Q: What is the starting design, and how does it sit on its target?

A: It is a nanobody against ribosomal RNA large subunit methyltransferase H from Desulforamulus reducens.

Target: MIKISILCVGKLKEKYLAEGIKEYLKRLTPYAKVDISEVPDEPCPENAPMAIEEQVRQKEADKLAKKLRPGTFLVVLDLKGKMLSSEDMAGKIQDLALSGKSDLTFIIGGSIGLAPSLVERANLLLALSNLTFPHQLVRLLLMEQIYRWFKIIHNEPYHK

Starting nanobody: QVQLVESGGGLVQAGGSLRLSCTASGRTDSLKIVAWFRQAPGKERDRVSAINLDGSRTWYHDSVKGRFTISRDNAKNTVYLQMNSLKPEDTAVYYCAASKNFLSSREEEYDYWGQGTQVTVSS

A model of the two together, with the target as the first chain:
């Protein structure tokens, strides 16, 4: 069974988002072992100097990197990433599994973004949209998309 | 219940070719993927190639890419492995395996196994 880790910066604060994520976690149990881990966001002053922002990004990246399993296929969510269709992502997961790569990690960064050191480690830099969303909502959107990808893989009704 | 029967093994000179067949019988409608594994004496069983039975995807181990071709004939419930440019290192017992899950890759994830067919490549 494929193992999927979702690593997030910051704590989920809205109950409706938590309930939505919980529902998709439940739906995913037949398809994959999914876990979600949070690292604390670093305090960053408003209008901080660039050097301070870079320090904050790097501290957050270091916390995330400590949670990465060796050999995981690393997907970093970023607006500069490649936009793929749901079908493309389902196909990529299928190809990874077929080649024996059954450990995937998705990273969702904090409000100030991710340090380049972590972004450069990505096997795939993925953009869910050209639109900007709150990072907490991105967590829910990613959960819905993962569920959709498995429904596509198994040719089960849901997609479209 | 599914049964898998391999055929087409034998002795061949290096540089030669063989075509293996894996025919499935029984309740085959639930099968999603078929793979060929091989095991040389004293070695672990390794996956050589795989094919999704919906025709969407194939996979090859790096050691056989460009030499081996996996294909299917759903009307005959048969999967073939065309092995060209054979090397002594390809000598092994070849097993056909099938799974109900498209995402199966490791040996323990395959539900059904054939008895194996010997392939021997002489130098």
């Amino acid at each position: 069974m494929i193992k999927i880790s979702i690593l997030c910066v910051g704590k989920l604060k809205e109950k409706y988002l938590a309930e939505g994520i919980k529902e998709y976690l439940k739906r995913l149990t037949p398809y994959a072992k999914v876990d979600i881990s949070e690292v604390p966001d670093e305090p960053c002053p408003e209008n901080a100097p660039m050097a301070i922002e870079e320090q904050v990004r790097q501290k957050e990246a270091d916390k995330l990197a400590k949670k990465l399993r060796p050999g995981t296929f690393l997907v970093v969510l970023d607006l500069k990433g490649k936009m793929l269709s749901s079908e493309d992502m389902a196909g990529k997961i299928q190809d990874l599994a077929l080649s024996g790569k059954s450990d995937l990690t998705f990273i969702i960064g904090g409000s100030i973004g991710l340090a380049p050191s972590l972004v450069e480690r990505a096997n795939l830099l993925l953009a869910l949209s050209n639109l900007t969303f709150p990072h907490q909502l991105v967590r829910l959107l990613l959960m819905e998309q993962i569920y959709r990808w498995f429904k596509i893989i198994h040719n089960e009704p849901y997609h479209k | 219940q599914v049964q898998l029967v391999e055929s087409g093994g034998g002795l061949v000179q290096a540089g030669g070719s063989l075509r293996l067949s894996c025919t499935a019988s029984g309740r085959t409608d639930s099968l999603k993927i078929v793979a060929w594994f091989r095991q040389a004496p004293g070695k672990e069983r390794d996956r050589v190639s795989a094919i999704n039975l919906d025709g969407s995807r194939t996979w090859y181990h790096d050691s056989v890419k460009g030499r081996f071709t996996i294909s299917r004939d759903n009307a005959k419930n048969t999967v073939y492995l065309q092995m060209n440019s054979l090397k002594p290192e390809d000598t092994a017992v070849y097993y056909c395996a099938a799974s109900k899950n498209f995402l199966s890759s490791r040996e323990e994830e395959y539900d059904y196994w054939g008895q194996g067919t010997q392939v021997t490549v002489s130098s």

Every structure and outcome here is computed, with no assay behind it. The model cannot place this nanobody reliably on the target. Residues are numbered sequentially along each chain, and all substitutions are in the nanobody.

Q: In the first round, would I regret ordering serine in place of both Ala50 and Arg57 in CDR2, with phenylalanine in place of Leu103 in CDR3?

A: Probably; predicted binding worsens. Neither design settles into a pose, so contacts cannot explain why. The starting design remains the current lead.

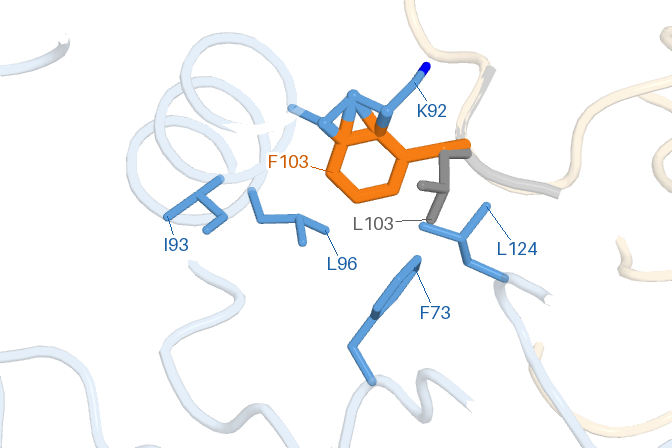
Phenylalanine in place of Leu103 near target Phe73, Ile93 and Leu96, with the old binder overlaid on the new pose (old side chain gray, new orange, target blue). Dashes in these pictures mark polar contacts in a single prediction; some don't hold up in repeat predictions, and the text doesn't count them.

Q: Which way does predicted binding move with serine in place of Gly55 in CDR2?

A: Upward, and this becomes the current lead. A defined pose appears, with CDR2 against the target helix spanning Gly91 to Ser99. The serine only grazes target Gln94, so it may help by restricting a loop that glycine leaves flexible.

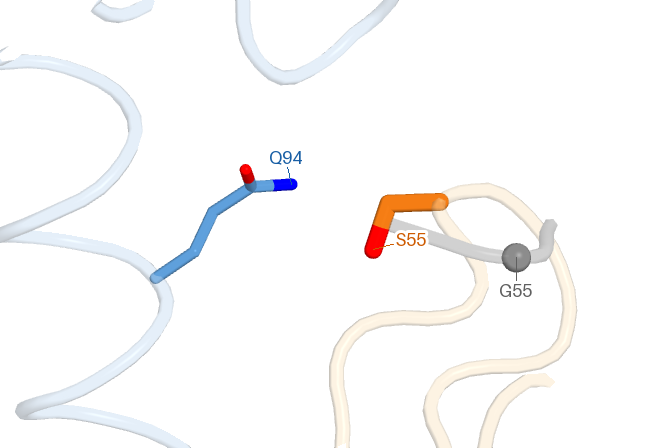
Serine in place of Gly55 near target Gln94, with the old binder overlaid on the new pose.

Q: Which is predicted to bind more tightly, the current lead or a variant with arginine in place of Trp59 in CDR2?

A: The current lead, by a wide predicted margin. The tryptophan rests against target Leu98 and Ser99, and with arginine the pose becomes uncertain. A flexible, charged chain is probably a poor cover for leucine.

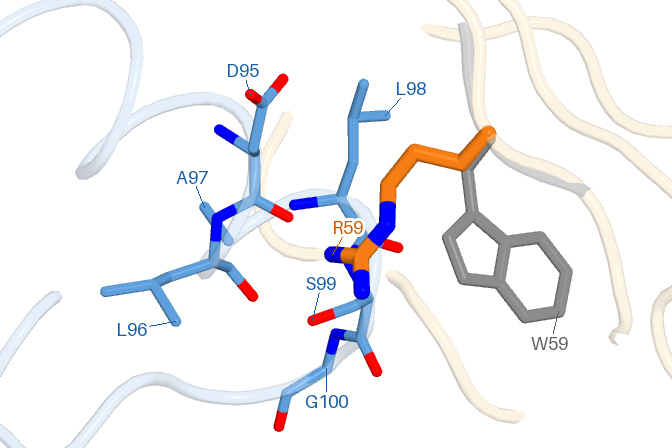
Arginine in place of Trp59, overlaid on the earlier pose near target Leu98 and Ser99.

Q: Does glutamine in place of Trp59 damage modelled binding?

A: It does; predicted binding suffers badly. No dependable pose remains. Glutamine is neutral, so arginine's charge seems not to be the whole problem: both lack the broad ring that meets target Leu98.

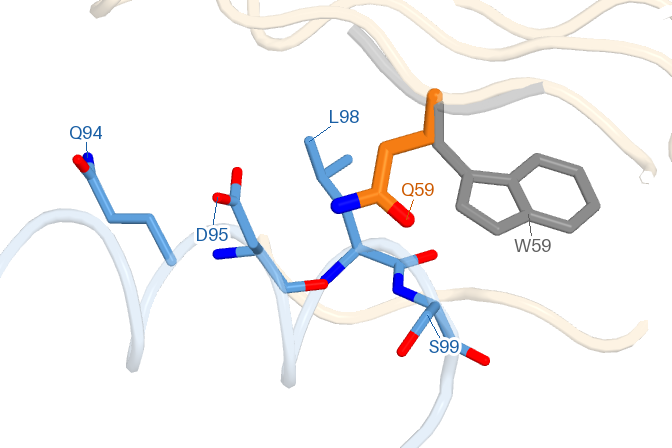
Glutamine in place of Trp59, overlaid on the earlier pose near target Leu98 and Ser99.

Q: Would I regret alanine in place of Arg57?

A: Very likely; modelled binding falls sharply. The arginine lies along target Gly91, Gln94 and Asp95, forming a salt bridge with Asp95. Alanine has neither the reach nor the charge, which may explain why the pose is lost.

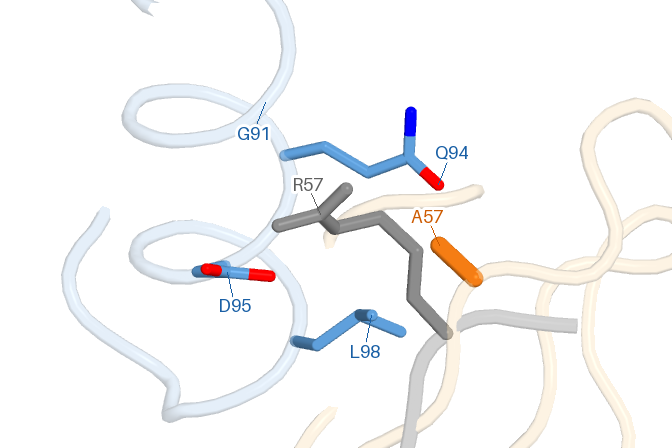
Alanine in place of Arg57 near target Gly91, Gln94 and Asp95.

Q: Where does tyrosine in place of Trp59 take computed binding?

A: Downward, though less steeply than arginine or glutamine. The pose is again unreliable. A smaller aromatic ring may supply part of tryptophan's packing against target Leu98 and Ser99.

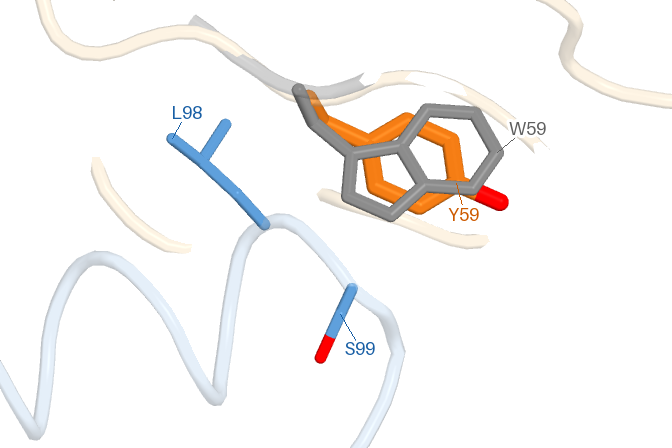
Tyrosine in place of Trp59 near target Leu98 and Ser99.

Q: How does glutamate in place of Arg57 compare with the current lead?

A: The current lead is predicted to bind far more tightly. The variant has no settled placement. Glutamate removes the salt bridge and would bring a negative charge toward target Asp95, probably repelling it.

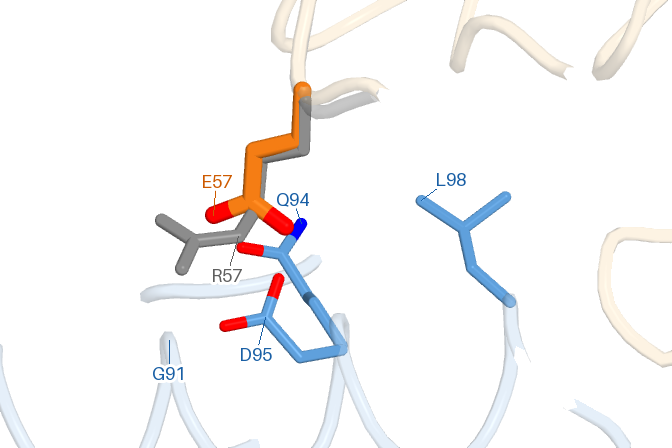
Glutamate in place of Arg57, overlaid on the earlier pose near target Gln94 and Asp95.

Q: Is predicted binding harmed by glycine in place of Arg57, methionine in place of Phe102 and glutamine in place of Leu103?

A: Yes, severely. In the current lead, CDR3's Phe102 meets target His154, while Leu103 nestles against target Met1, Ile2 and Ala97. The variant alters both hydrophobic contacts, removes the salt bridge and loses its pose. The blame cannot be divided among the three.

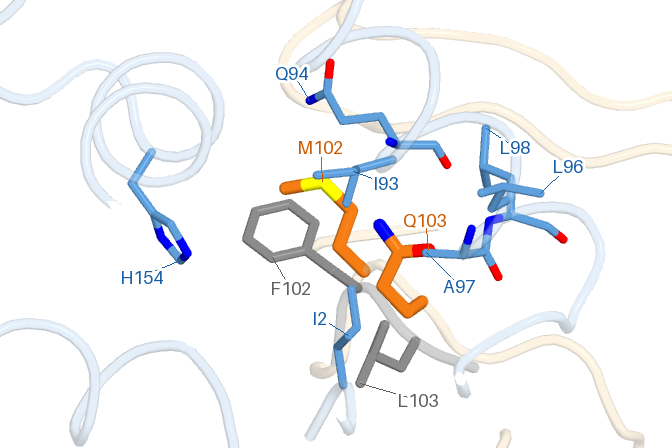
Methionine in place of Phe102 and glutamine in place of Leu103, overlaid on the earlier pose near target Ile2, Ala97 and His154.

Q: Is asparagine in place of Trp59 an order I'd regret?

A: Probably; expected binding is much weaker, and the placement is uncertain. Short, polar asparagine presumably leaves uncovered the patch at target Leu98 and Ser99.

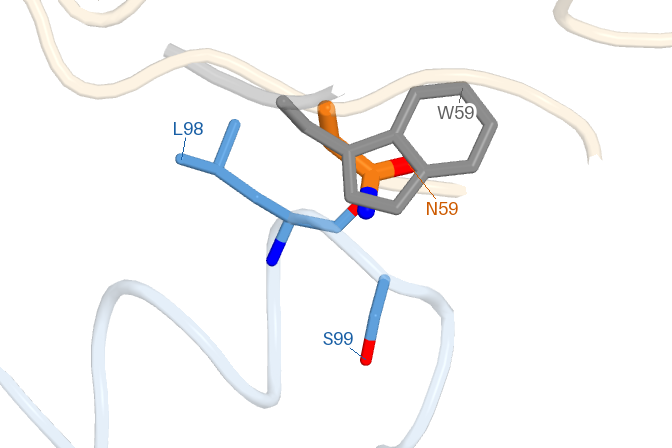
Asparagine in place of Trp59 near target Leu98 and Ser99.

Q: Which way does modelled binding go with leucine in place of Ile33 in CDR1, and tyrosine in place of both Asn52 and Arg57 in CDR2?

A: Far downward. In the current lead, Ile33 brushes target Leu98, and Asn52 brushes target Gln94 and Leu98. The variant finds no firm pose. Losing the salt bridge could suffice, and two new rings might crowd the helix, but no substitution is isolated in this round.

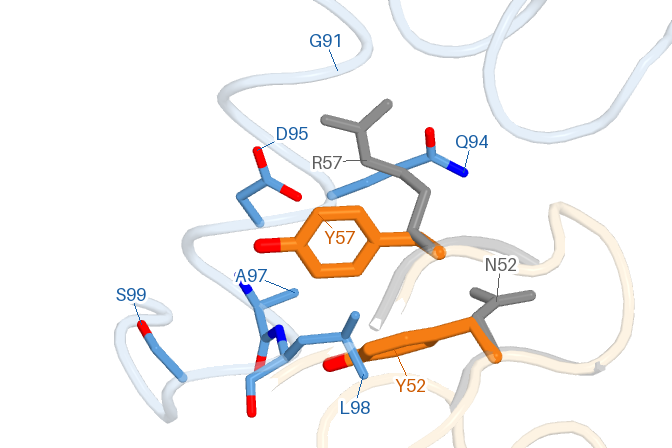
Tyrosine in place of Asn52 and Arg57, overlaid on the earlier pose near target Gln94, Asp95 and Leu98.

Q: Which is expected to bind better, the current lead or a variant with leucine in place of Ser55?

A: Neither; the predictions look about equal. Leucine packs against target Gln94 and Ile153, where serine only skims Gln94. The nanobody's Asn52 also closes on Gln94, and its Phe102 on target Ile2 and Ala97. The added contact brings no clear gain, so serine stays.

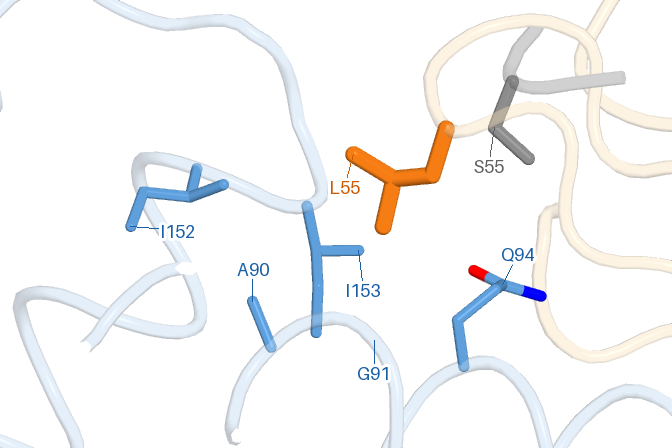
Leucine in place of Ser55 near target Gln94 and Ile153.

Q: Does leucine in place of Trp59 hurt predicted binding?

A: It does, heavily, and the pose is no longer trustworthy. Hydrophobicity alone seems insufficient over target Leu98 and Ser99. With tyrosine the least costly replacement, a large, flat ring appears to matter.

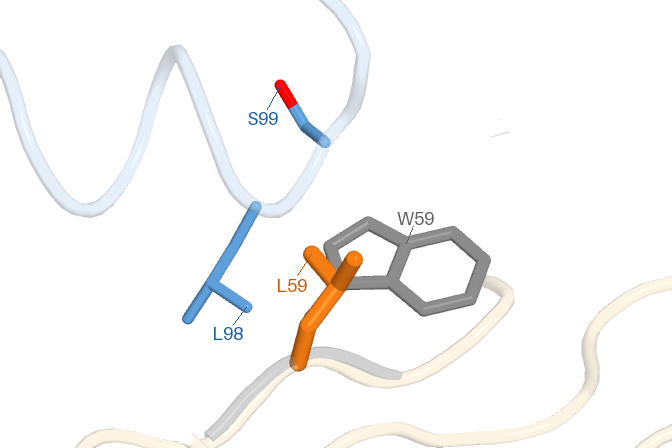
Leucine in place of Trp59, overlaid on the earlier pose near target Leu98 and Ser99.

Q: Would I regret glycine in place of Thr58 in CDR2?

A: Very likely; predicted binding drops steeply and the pose goes with it. Threonine's faint contact with target Leu98 hardly explains that. Glycine may loosen the backbone that positions the nanobody's Arg57 and Trp59 on either side.

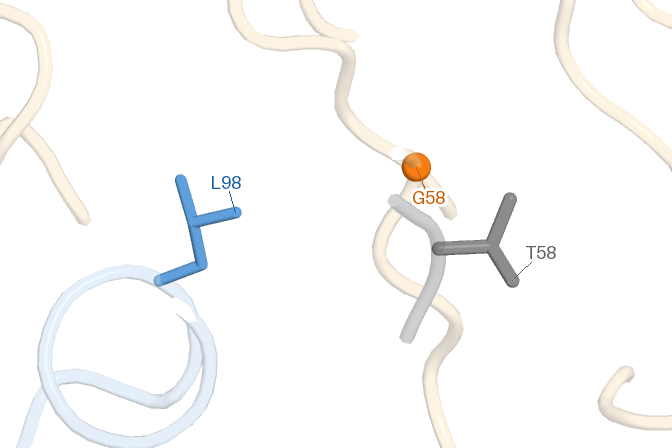
Glycine in place of Thr58 near target Leu98.

Q: How does computed binding shift with alanine in place of Ser105 in CDR3?

A: Upward, making this the current lead. Serine lightly touches target Leu98 and Gly100; alanine does too, and also brushes Ser99. The nanobody's Phe102 gains packing against target Ile2 and Ala97, and its Leu103 against target Ser102. Shedding a hydroxyl may let CDR3 settle more comfortably at the helix's end.

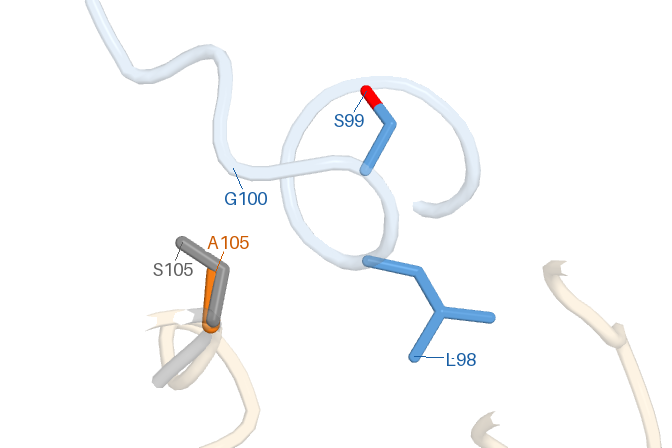
Alanine in place of Ser105 near target Leu98, Ser99 and Gly100.

Q: Which is predicted to bind more tightly, the current lead or a variant with alanine in place of Ser104, proline in place of Arg106 and phenylalanine in place of Tyr110, all in CDR3?

A: The variant, according to the prediction, so it takes over. Position 104 still grazes target Ala97, proline picks up a slight contact with target Ser102, and position 110 makes no lasting contact either way.

Larger changes occur elsewhere. The nanobody's framework Arg47 now meets target Ser99, its Leu103 trades target Met1 for Ile93 and Gln94, and its Phe102 leaves target Ile2 and Ala97. Proline may stiffen the loop into this arrangement, but no single substitution can be credited.

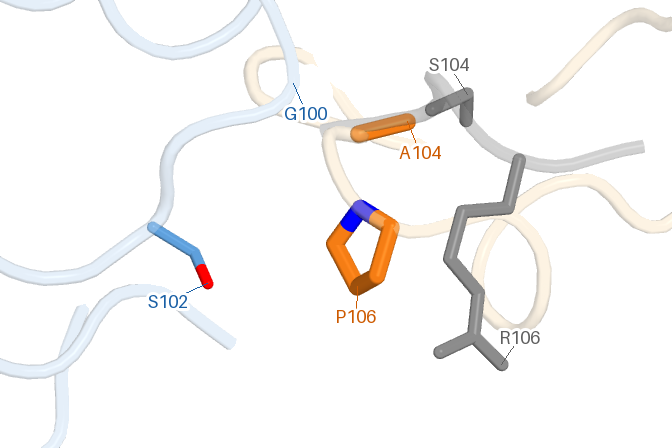
Alanine in place of Ser104 and proline in place of Arg106 near target Gly100 and Ser102.

Q: Which design comes out best overall?

A: That one, carrying Ser55, Ala104, Ala105, Pro106 and Phe110. It has a confidently modelled interface and far better predicted binding than the start.

Final nanobody: QVQLVESGGGLVQAGGSLRLSCTASGRTDSLKIVAWFRQAPGKERDRVSAINLDSSRTWYHDSVKGRFTISRDNAKNTVYLQMNSLKPEDTAVYYCAASKNFLAAPEEEFDYWGQGTQVTVSS

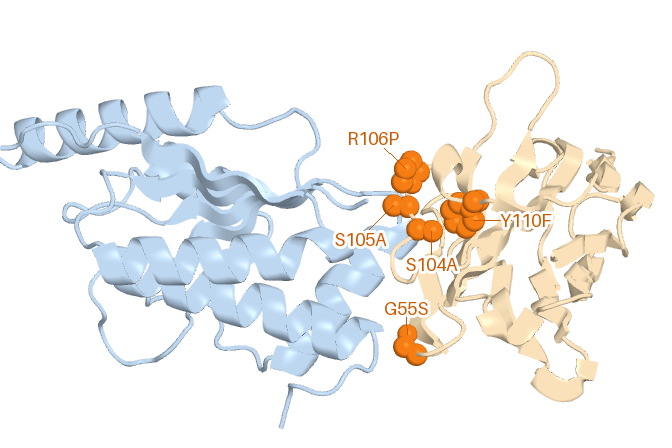
The final complex, target pale blue and nanobody pale orange, with side chains that differ from the start as orange spheres.

Q: What does this target want from a binder?

A: The predictions favor covering the helix around target Leu98, which the nanobody surrounds with Ile33, Ala50, Asn52 and Trp59. Position 59 calls for a broad aromatic ring, with tryptophan the best tried. Position 57 favors arginine, long and positive, paired with target Asp95.

In the final model, CDR3 supplies hydrophobic packing: Phe102 against target Ile153 and His154, and Leu103 against target Ile93, Gln94, Ala97, Phe150 and Ile153. Small Ala105 fits by target Ala97 and Gly100, and the nanobody's Glu109 hydrogen-bonds to the backbone of target Met1.

The predictions argue against a short or acidic side chain at nanobody position 57, a nonaromatic one at 59, and glycine at 55 or 58, where a firmer backbone seems to help.